Scientist: The target is the cell division protein ZapA from Kallipyga: MSVLSSGGEEEAMSGQDREVNRMQVTINGDRYVLKSKKNKEEMERVTDYVNRKIGEINRSDLRFNKTMQTTLAMMNMTDDLFLAQDELKETEEEKAGLEEEVRALQVENKELKERIHRQEEASIDREEDLKALRENLKASEDKILLLSKQFQEYQRTHR

The starting minibinder is: SDDAEALARRLLQAFFQLLIPGFESLEVIREGDDDDGDDGDDGSVVELEFSDDDPEALEEYERLLAQAAEELERELRRERRR

In silico complex, binder last:
Amino acid sequence: MSVLSSGGEEEAMSGQDREVNRMQVTINGDRYVLKSKKNKEEMERVTDYVNRKIGEINRSDLRFNKTMQTTLAMMNMTDDLFLAQDELKETEEEKAGLEEEVRALQVENKELKERIHRQEEASIDREEDLKALRENLKASEDKILLLSKQFQEYQRTHR
Amino acid sequence: SDDAEALARRLLQAFFQLLIPGFESLEVIREGDDDDGDDGDDGSVVELEFSDDDPEALEEYERLLAQAAEELERELRRERRR
Repeated sequence: MSVLSSGGEEEAMSGQDREVNRMQVTINGDRYVLKSKKNKEEMERVTDYVNRKIGEINRSDLRFNKTMQTTLAMMNMTDDLFLAQDELKETEEEKAGLEEEVRALQVENKELKERIHRQEEASIDREEDLKALRENLKASEDKILLLSKQFQEYQRTHR
Repeated sequence: SDDAEALARRLLQAFFQLLIPGFESLEVIREGDDDDGDDGDDGSVVELEFSDDDPEALEEYERLLAQAAEELERELRRERRR
């Protein structure tokens, strides 16, 4: 289906700075300015994630001060990061294996297509040979019939 | 403590460096400049700039994380005795 015509919102293309994007955020009660050359969406996504993880710590144990909450959340986020990196590594290895399988299947497919092509050419050659043999056979049959009629006519006149 | 707080901020900045393509800095907004709220306390800009994604950023992050974990354990021991 076509993707249309939210186009008015795409005016932001003209305003997009490639240099540095700035975003003011609050992380666990402290205000920060994030600066990055790219991707305000990613800046927002990371900030939201950080605040959610800190919020989970807040709900689970109210005796932590803000610094301990942030540090513990960072440790948990680091665990998530390393787990995700391990999963990415496993996925990349699986992807590489699948890519190898696809390559092997593509080679086999090409070989099978070439084999089919050779069989088709051979089949055409055989059909041509059979057609020629059938034509020769019919010509021989016609010739025999003609000679037979000529012989019968000869016998009639001679007596 | 103030040391632990500074370390947590540095750790947070290093984490953003690892996760945001093109991250430049994470700066604390000073109280006296443009804040009319009531935060008051830090008053200073903490700035740690990392260029691009490089292997030294991960090593720095891991070093900071180890320091923060040690500080957290000390704080947790103090809190449990309460």

Colleague: Every structure and effect here is computed, and none has been confirmed by experiment.

Scientist: What happens to predicted affinity when the binder's Glu27 to Ile edit is introduced?

Colleague: It rises. This strand position keeps its backbone hydrogen bond to target Val33 and trades a salt bridge with target Lys35 for nonpolar contact. Isoleucine suits strands and may fit lysine's hydrocarbon stem. This variant becomes the template, the best design so far, on which further edits are made.

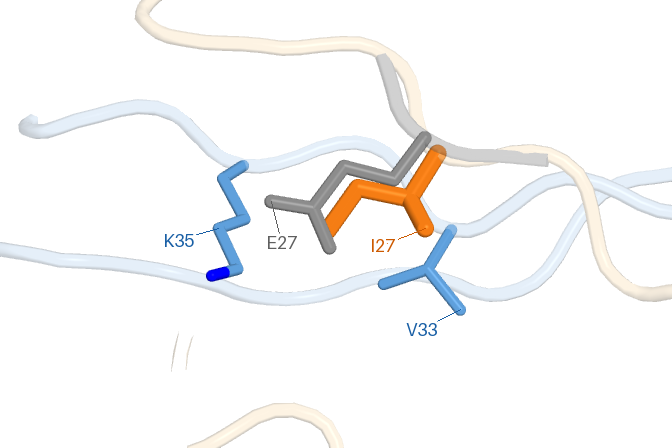
Glu27 to Ile near target Val33 and Lys35, with the old side chain gray, the new one orange and target residues blue. The close-ups each come from a single predicted structure, whose polar contacts are dashed; the discussion ignores those that don't recur across predictions.

Scientist: Would swapping the template for the Pro21 to Val, Glu75 to Ile variant improve predicted binding?

Colleague: No, it's a large setback. Loop Pro21 grazed target Ser36 and Lys38, and Glu75 in the second helix met target Met68. Now the binder cannot be placed reliably, so contacts can't tell us why.

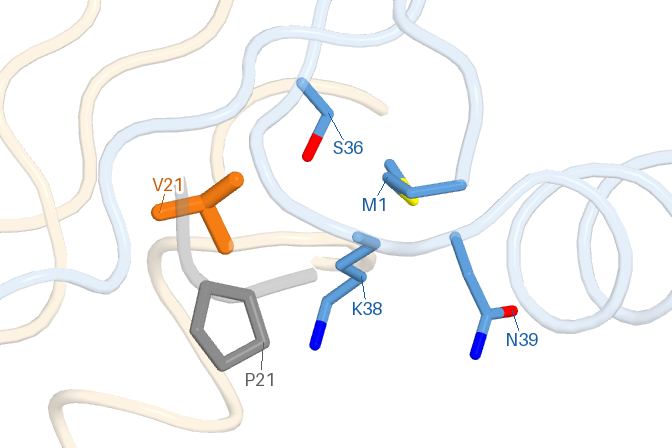
Pro21 to Val near target Ser36, Lys38 and Asn39.

Scientist: How does binding shift, if at all, with Phe16 to Leu and Ile27 to Arg?

Colleague: The prediction shifts downward. From the first helix, Phe16 reached target Ile27, Leu34, Val46, Thr47 and Val50; leucine only brushes Leu34 and Val46, probably underfilling the pocket. Arginine also loses the contact with target Lys35, a like charge. Either edit could be responsible.

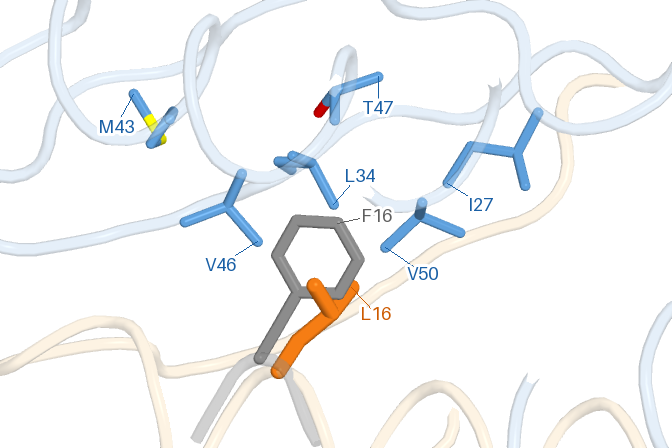
Phe16 to Leu among target Ile27, Leu34, Val46, Thr47 and Val50.

Scientist: Is Glu62 to Ser with Leu72 to Met predicted to strengthen or weaken binding?

Colleague: To weaken it. In the second helix, serine gives up glutamate's contact with target Phe82. Methionine keeps target Met68 and Leu72 and adds Thr71 and Met75, but binder Leu76 loses target Phe64. Wider reach need not mean better fit.

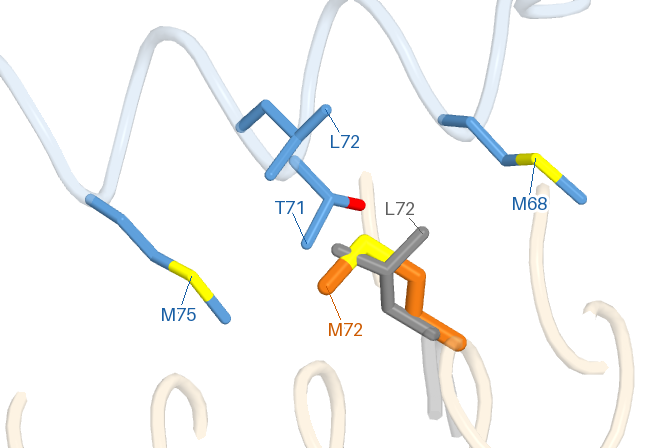
Leu72 to Met beside target Met68, Thr71, Leu72 and Met75.

Scientist: What happens to affinity with Leu11 to Tyr and Leu19 to Lys?

Colleague: It is predicted to fall sharply, and the complex becomes uncertain. These first-helix leucines rested on target Met74 and Val46, respectively. Added bulk or charge may suit those greasy spots poorly.

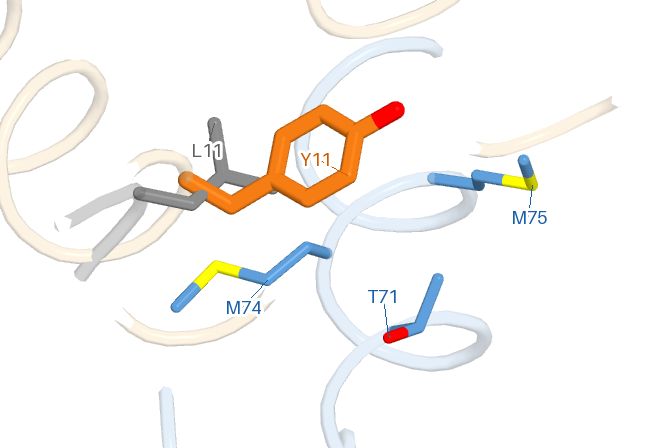
Leu11 to Tyr near target Thr71, Met74 and Met75.

Scientist: Would Asp35 to Gly improve on the template?

Colleague: No, it's a predicted setback. Neither residue in this loop steadily touches the target. Binder Phe15, Phe16 and Ile20 lose some contact, but nothing local explains it.

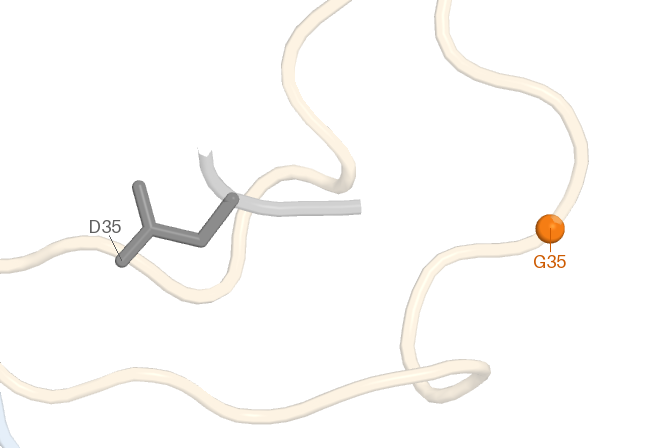
Asp35 to Gly, with the old binder laid onto the new pose and no target residue close enough to draw.

Scientist: How does predicted binding shift with Ala8 to Val and Glu75 to Gln?

Colleague: Upward. In the first helix, alanine only skimmed the target, while valine settles against its Thr67 and Thr70, plausibly filling a gap. Binder Ala4 and Glu5 now meet that Thr67 too, and glutamine keeps target Met68. Credit can't be divided, and both edits join the template.

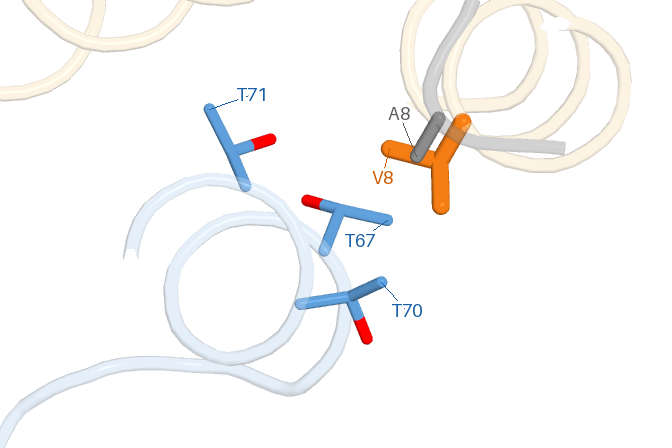
Ala8 to Val beside target Thr67, Thr70 and Thr71.

Scientist: Should Leu26 to Val with Leu76 to Ala strengthen or weaken binding?

Colleague: The prediction is weaker binding. Valine on the strand still meets target Tyr32 and Leu34. In the second helix, alanine loses target Phe64 and scarcely reaches Met68, so lost nonpolar coverage may contribute.

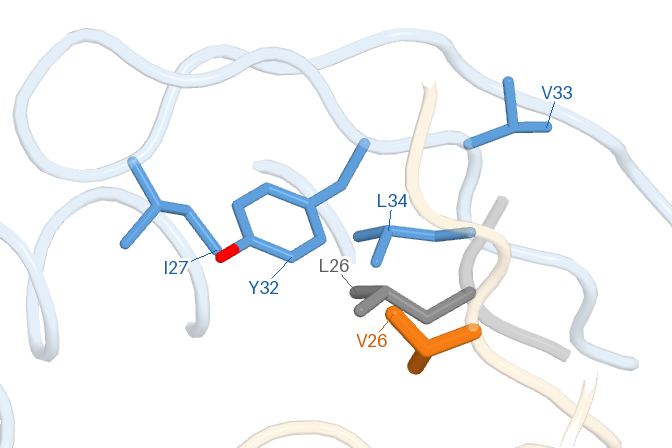
Leu26 to Val near target Tyr32 and Leu34.

Scientist: What happens to predicted affinity with Glu5 to Lys and Glu24 to Ile?

Colleague: It holds about steady, so the template stays. On the strand, isoleucine keeps the backbone bond to target Lys35 and adds contact with Val20 and Ser36, while binder Lys5 eases off target Thr67. Gains and losses may cancel.

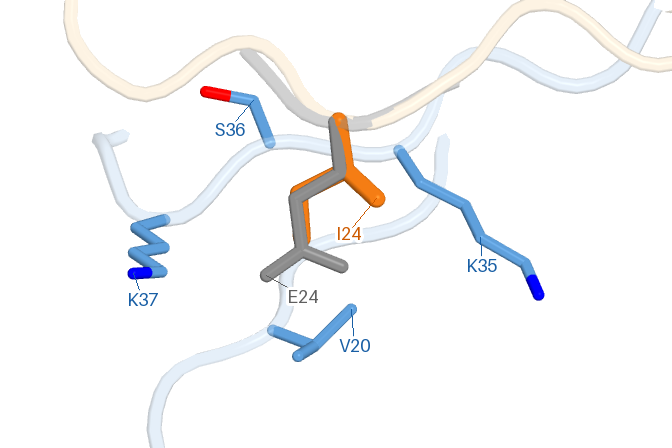
Glu24 to Ile beside target Val20, Lys35, Ser36 and Lys37.

Scientist: Would Glu5 to Ala with Leu72 to Trp be an improvement?

Colleague: No, a setback is predicted. Tryptophan keeps leucine's partners and adds target Phe64 and Met75, but the start of the first helix loosens from target Thr67. The big ring might nudge the binder, or trimming Glu5 might be the cost.

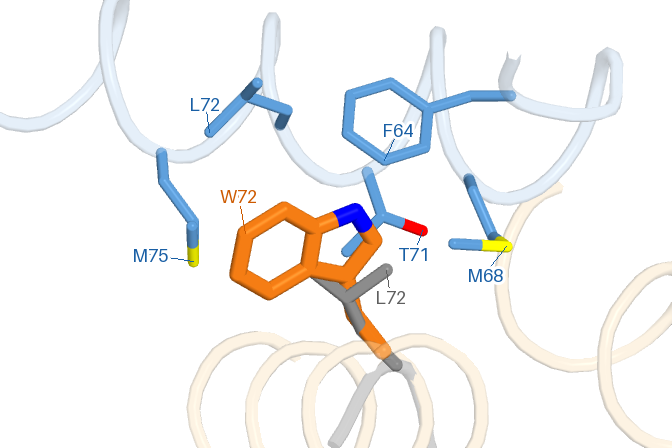
Leu72 to Trp among target Phe64, Met68, Thr71, Leu72 and Met75.

Scientist: Does binding shift with Leu19 to Phe and Glu79 to Ala?

Colleague: It shifts downward in the prediction. Phenylalanine leaves target Val46 for Leu81, perhaps because it can't fit leucine's place. Alanine, late in the second helix, loses a faint contact with target Met68.

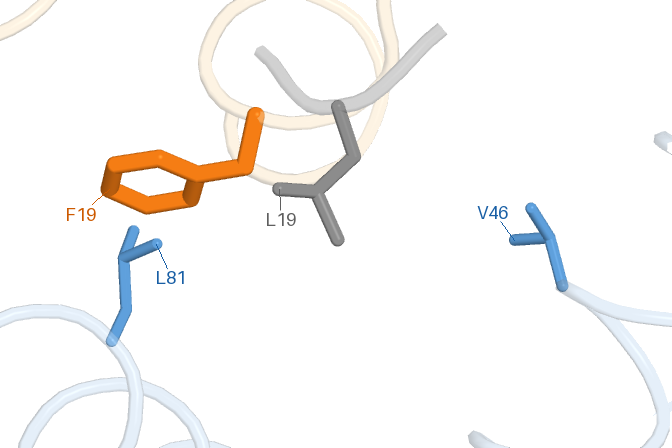
Leu19 to Phe with target Val46 and Leu81.

Scientist: Is Leu72 to Phe with Arg82 to Gln predicted to strengthen or weaken binding?

Colleague: To strengthen it. Phenylalanine keeps target Met68 and Thr71 and exchanges target Leu72 for Phe64, while binder Gln75 gains a hydrogen bond to target Asn65. The ring may fit better than methionine or tryptophan, though each came with another edit. The binder's last residue makes no steady contact in either form. Both edits enter the template.

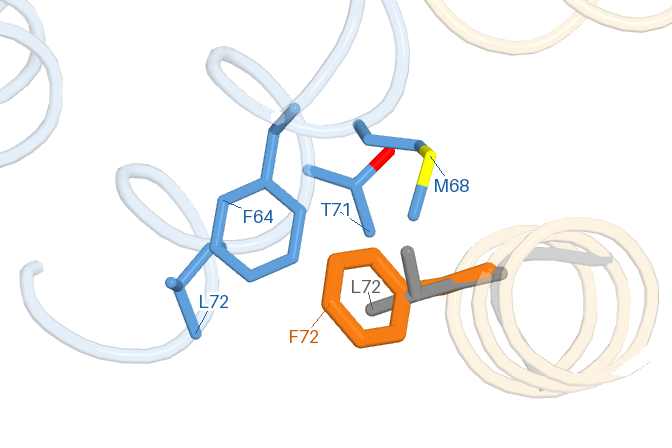
Leu72 to Phe among target Phe64, Met68, Thr71 and Leu72.

Scientist: What happens to affinity with Asp36 to Ala and Tyr61 to Leu?

Colleague: Predicted affinity falls steeply. Tyr61, in the second helix, lay against target Met74 and Thr78 and hydrogen-bonded to the latter. Leucine can't form that bond and hardly reaches Thr78. That seems the likelier cause, although the loop edit, which makes no steady contact, could matter too.

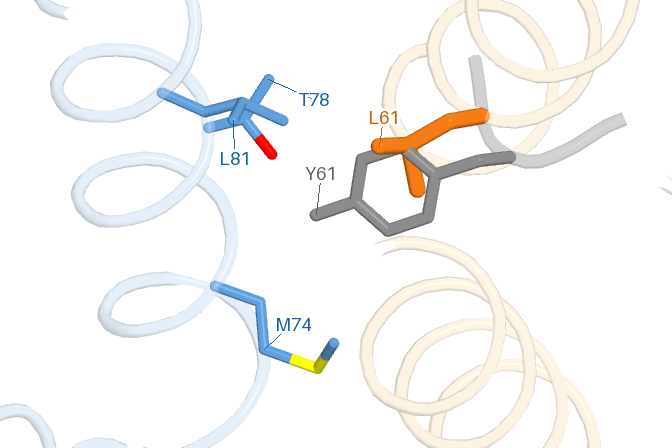
Tyr61 to Leu near target Met74, Thr78 and Leu81.

Scientist: Would Gly22 to His with Leu26 to Phe improve the template?

Colleague: No, it's a large predicted setback. Histidine loses the backbone bonds that loop Gly22 made to target Ser36 and Lys37, and phenylalanine leaves target Tyr32 and Leu34 for Lys35. The added bulk may disturb how the strands pair.

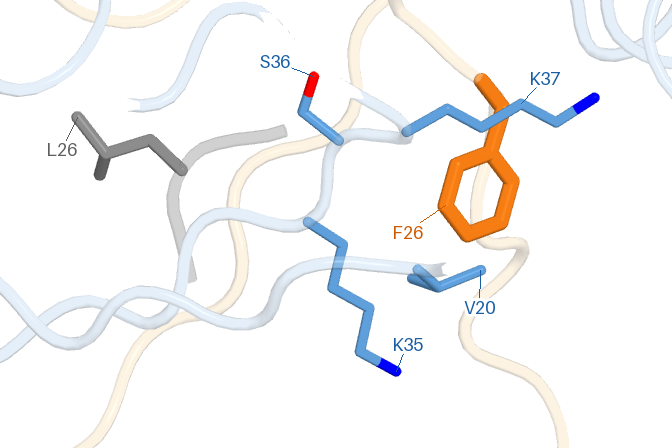
Leu26 to Phe near target Val20, Lys35, Ser36 and Lys37, with the old binder laid onto the new pose.

Scientist: How does predicted binding shift with Gln13 to Ala and Phe16 to Tyr?

Colleague: It moves up. Tyrosine keeps the ring against target Ile27, Leu34, Val46 and Thr47 and adds a hydrogen bond to that threonine, plausibly giving its hydroxyl a partner. Position 13 has no steady contact either way, though alanine may stabilize the helix. Both edits are carried forward.

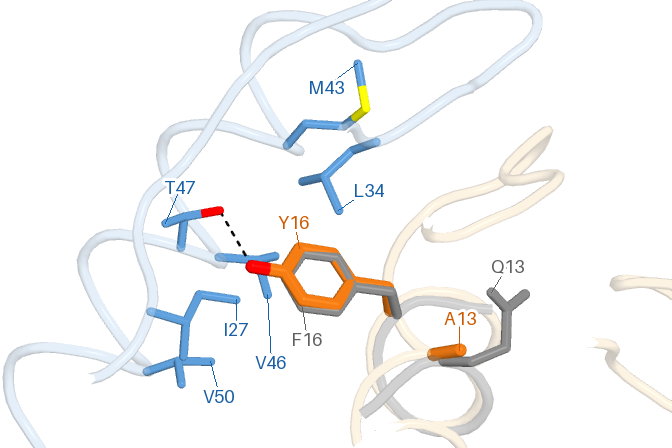
Phe16 to Tyr and Gln13 to Ala, with target Ile27, Leu34, Val46 and Thr47.

Scientist: Should Ala4 to Ile with Tyr61 to Trp strengthen or weaken binding?

Colleague: It is expected to weaken it. Isoleucine sits more fully on target Thr67, and tryptophan preserves tyrosine's contacts, hydrogen bond included. Yet binder Leu12 loses target Thr70, and binder Gln75 loses target Asn65. Extra bulk may shift the helices, but the cause is unclear.

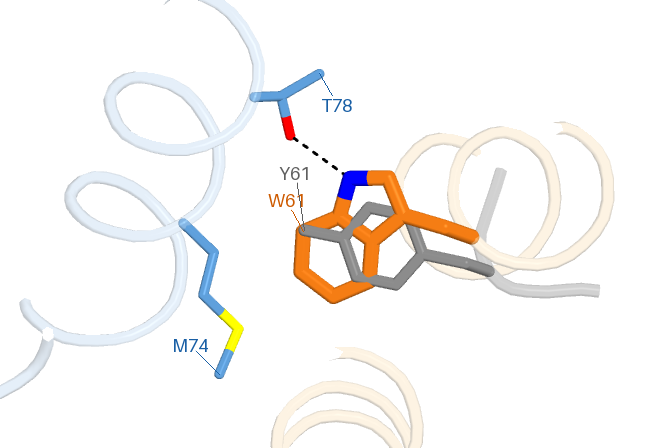
Tyr61 to Trp beside target Met74 and Thr78.

Scientist: What happens to affinity with Glu79 to Gln?

Colleague: Predicted affinity holds about steady. Glutamine keeps target Met68 and adds a hydrogen bond to the backbone of target Arg63, perhaps too exposed to water to count for much. The template stays.

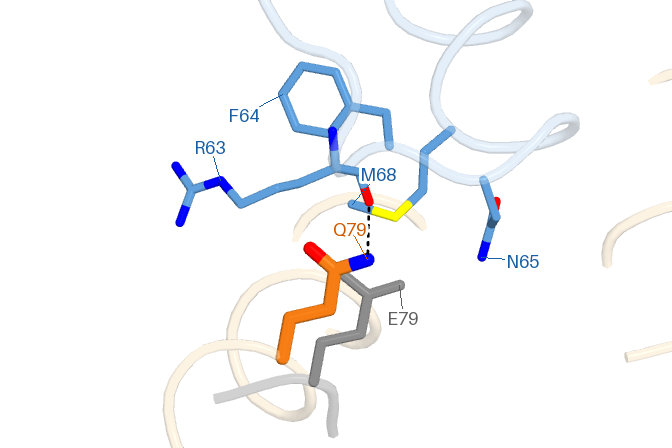
Glu79 to Gln near target Arg63, Phe64, Asn65 and Met68.

Scientist: Which design comes out best overall?

Colleague: The template carrying Ala8 to Val, Gln13 to Ala, Phe16 to Tyr, Glu27 to Ile, Leu72 to Phe, Glu75 to Gln and Arg82 to Gln. It is predicted to bind far better than the start, with a confidently modelled interface.

Its sequence is: SDDAEALVRRLLAAFYQLLIPGFESLIVIREGDDDDGDDGDDGSVVELEFSDDDPEALEEYERLLAQAAEEFERQLRRERRQ

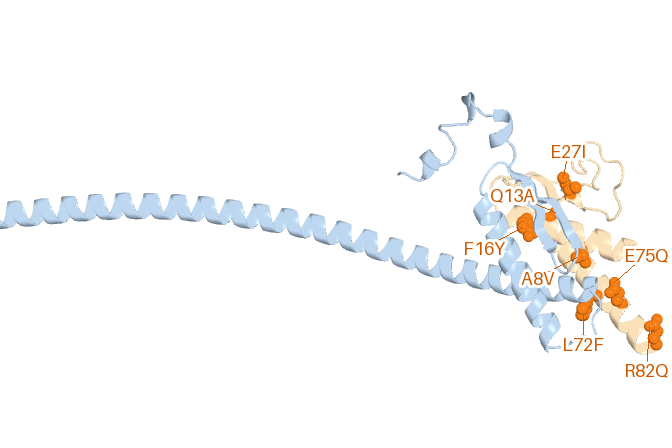
The final complex, with the target pale blue, the binder pale orange and side chains that differ from the start as orange spheres.

Scientist: So what does this target want from a binder?

Colleague: The predictions favor two helices covering its nonpolar surface and a strand pairing with its own, though paired edits leave most individual preferences tentative. On the first helix, they favor valine at 8 against target Thr67 and Thr70, leucines at 11 and 19, and a ring at 16, preferably tyrosine bonding to target Thr47. The loop and strand do well with Pro21, Gly22, Leu26 and an isoleucine at 27 against target Lys35. On the second helix, they favor Tyr61 at target Thr78, and Phe72, Gln75 and Leu76 around target Met68.

They argue against shrinking these anchors, putting charge on greasy patches, crowding the glycine loop or assuming that bigger residues and extra contacts help. Even a loop that doesn't touch the target can carry a predicted cost when edited.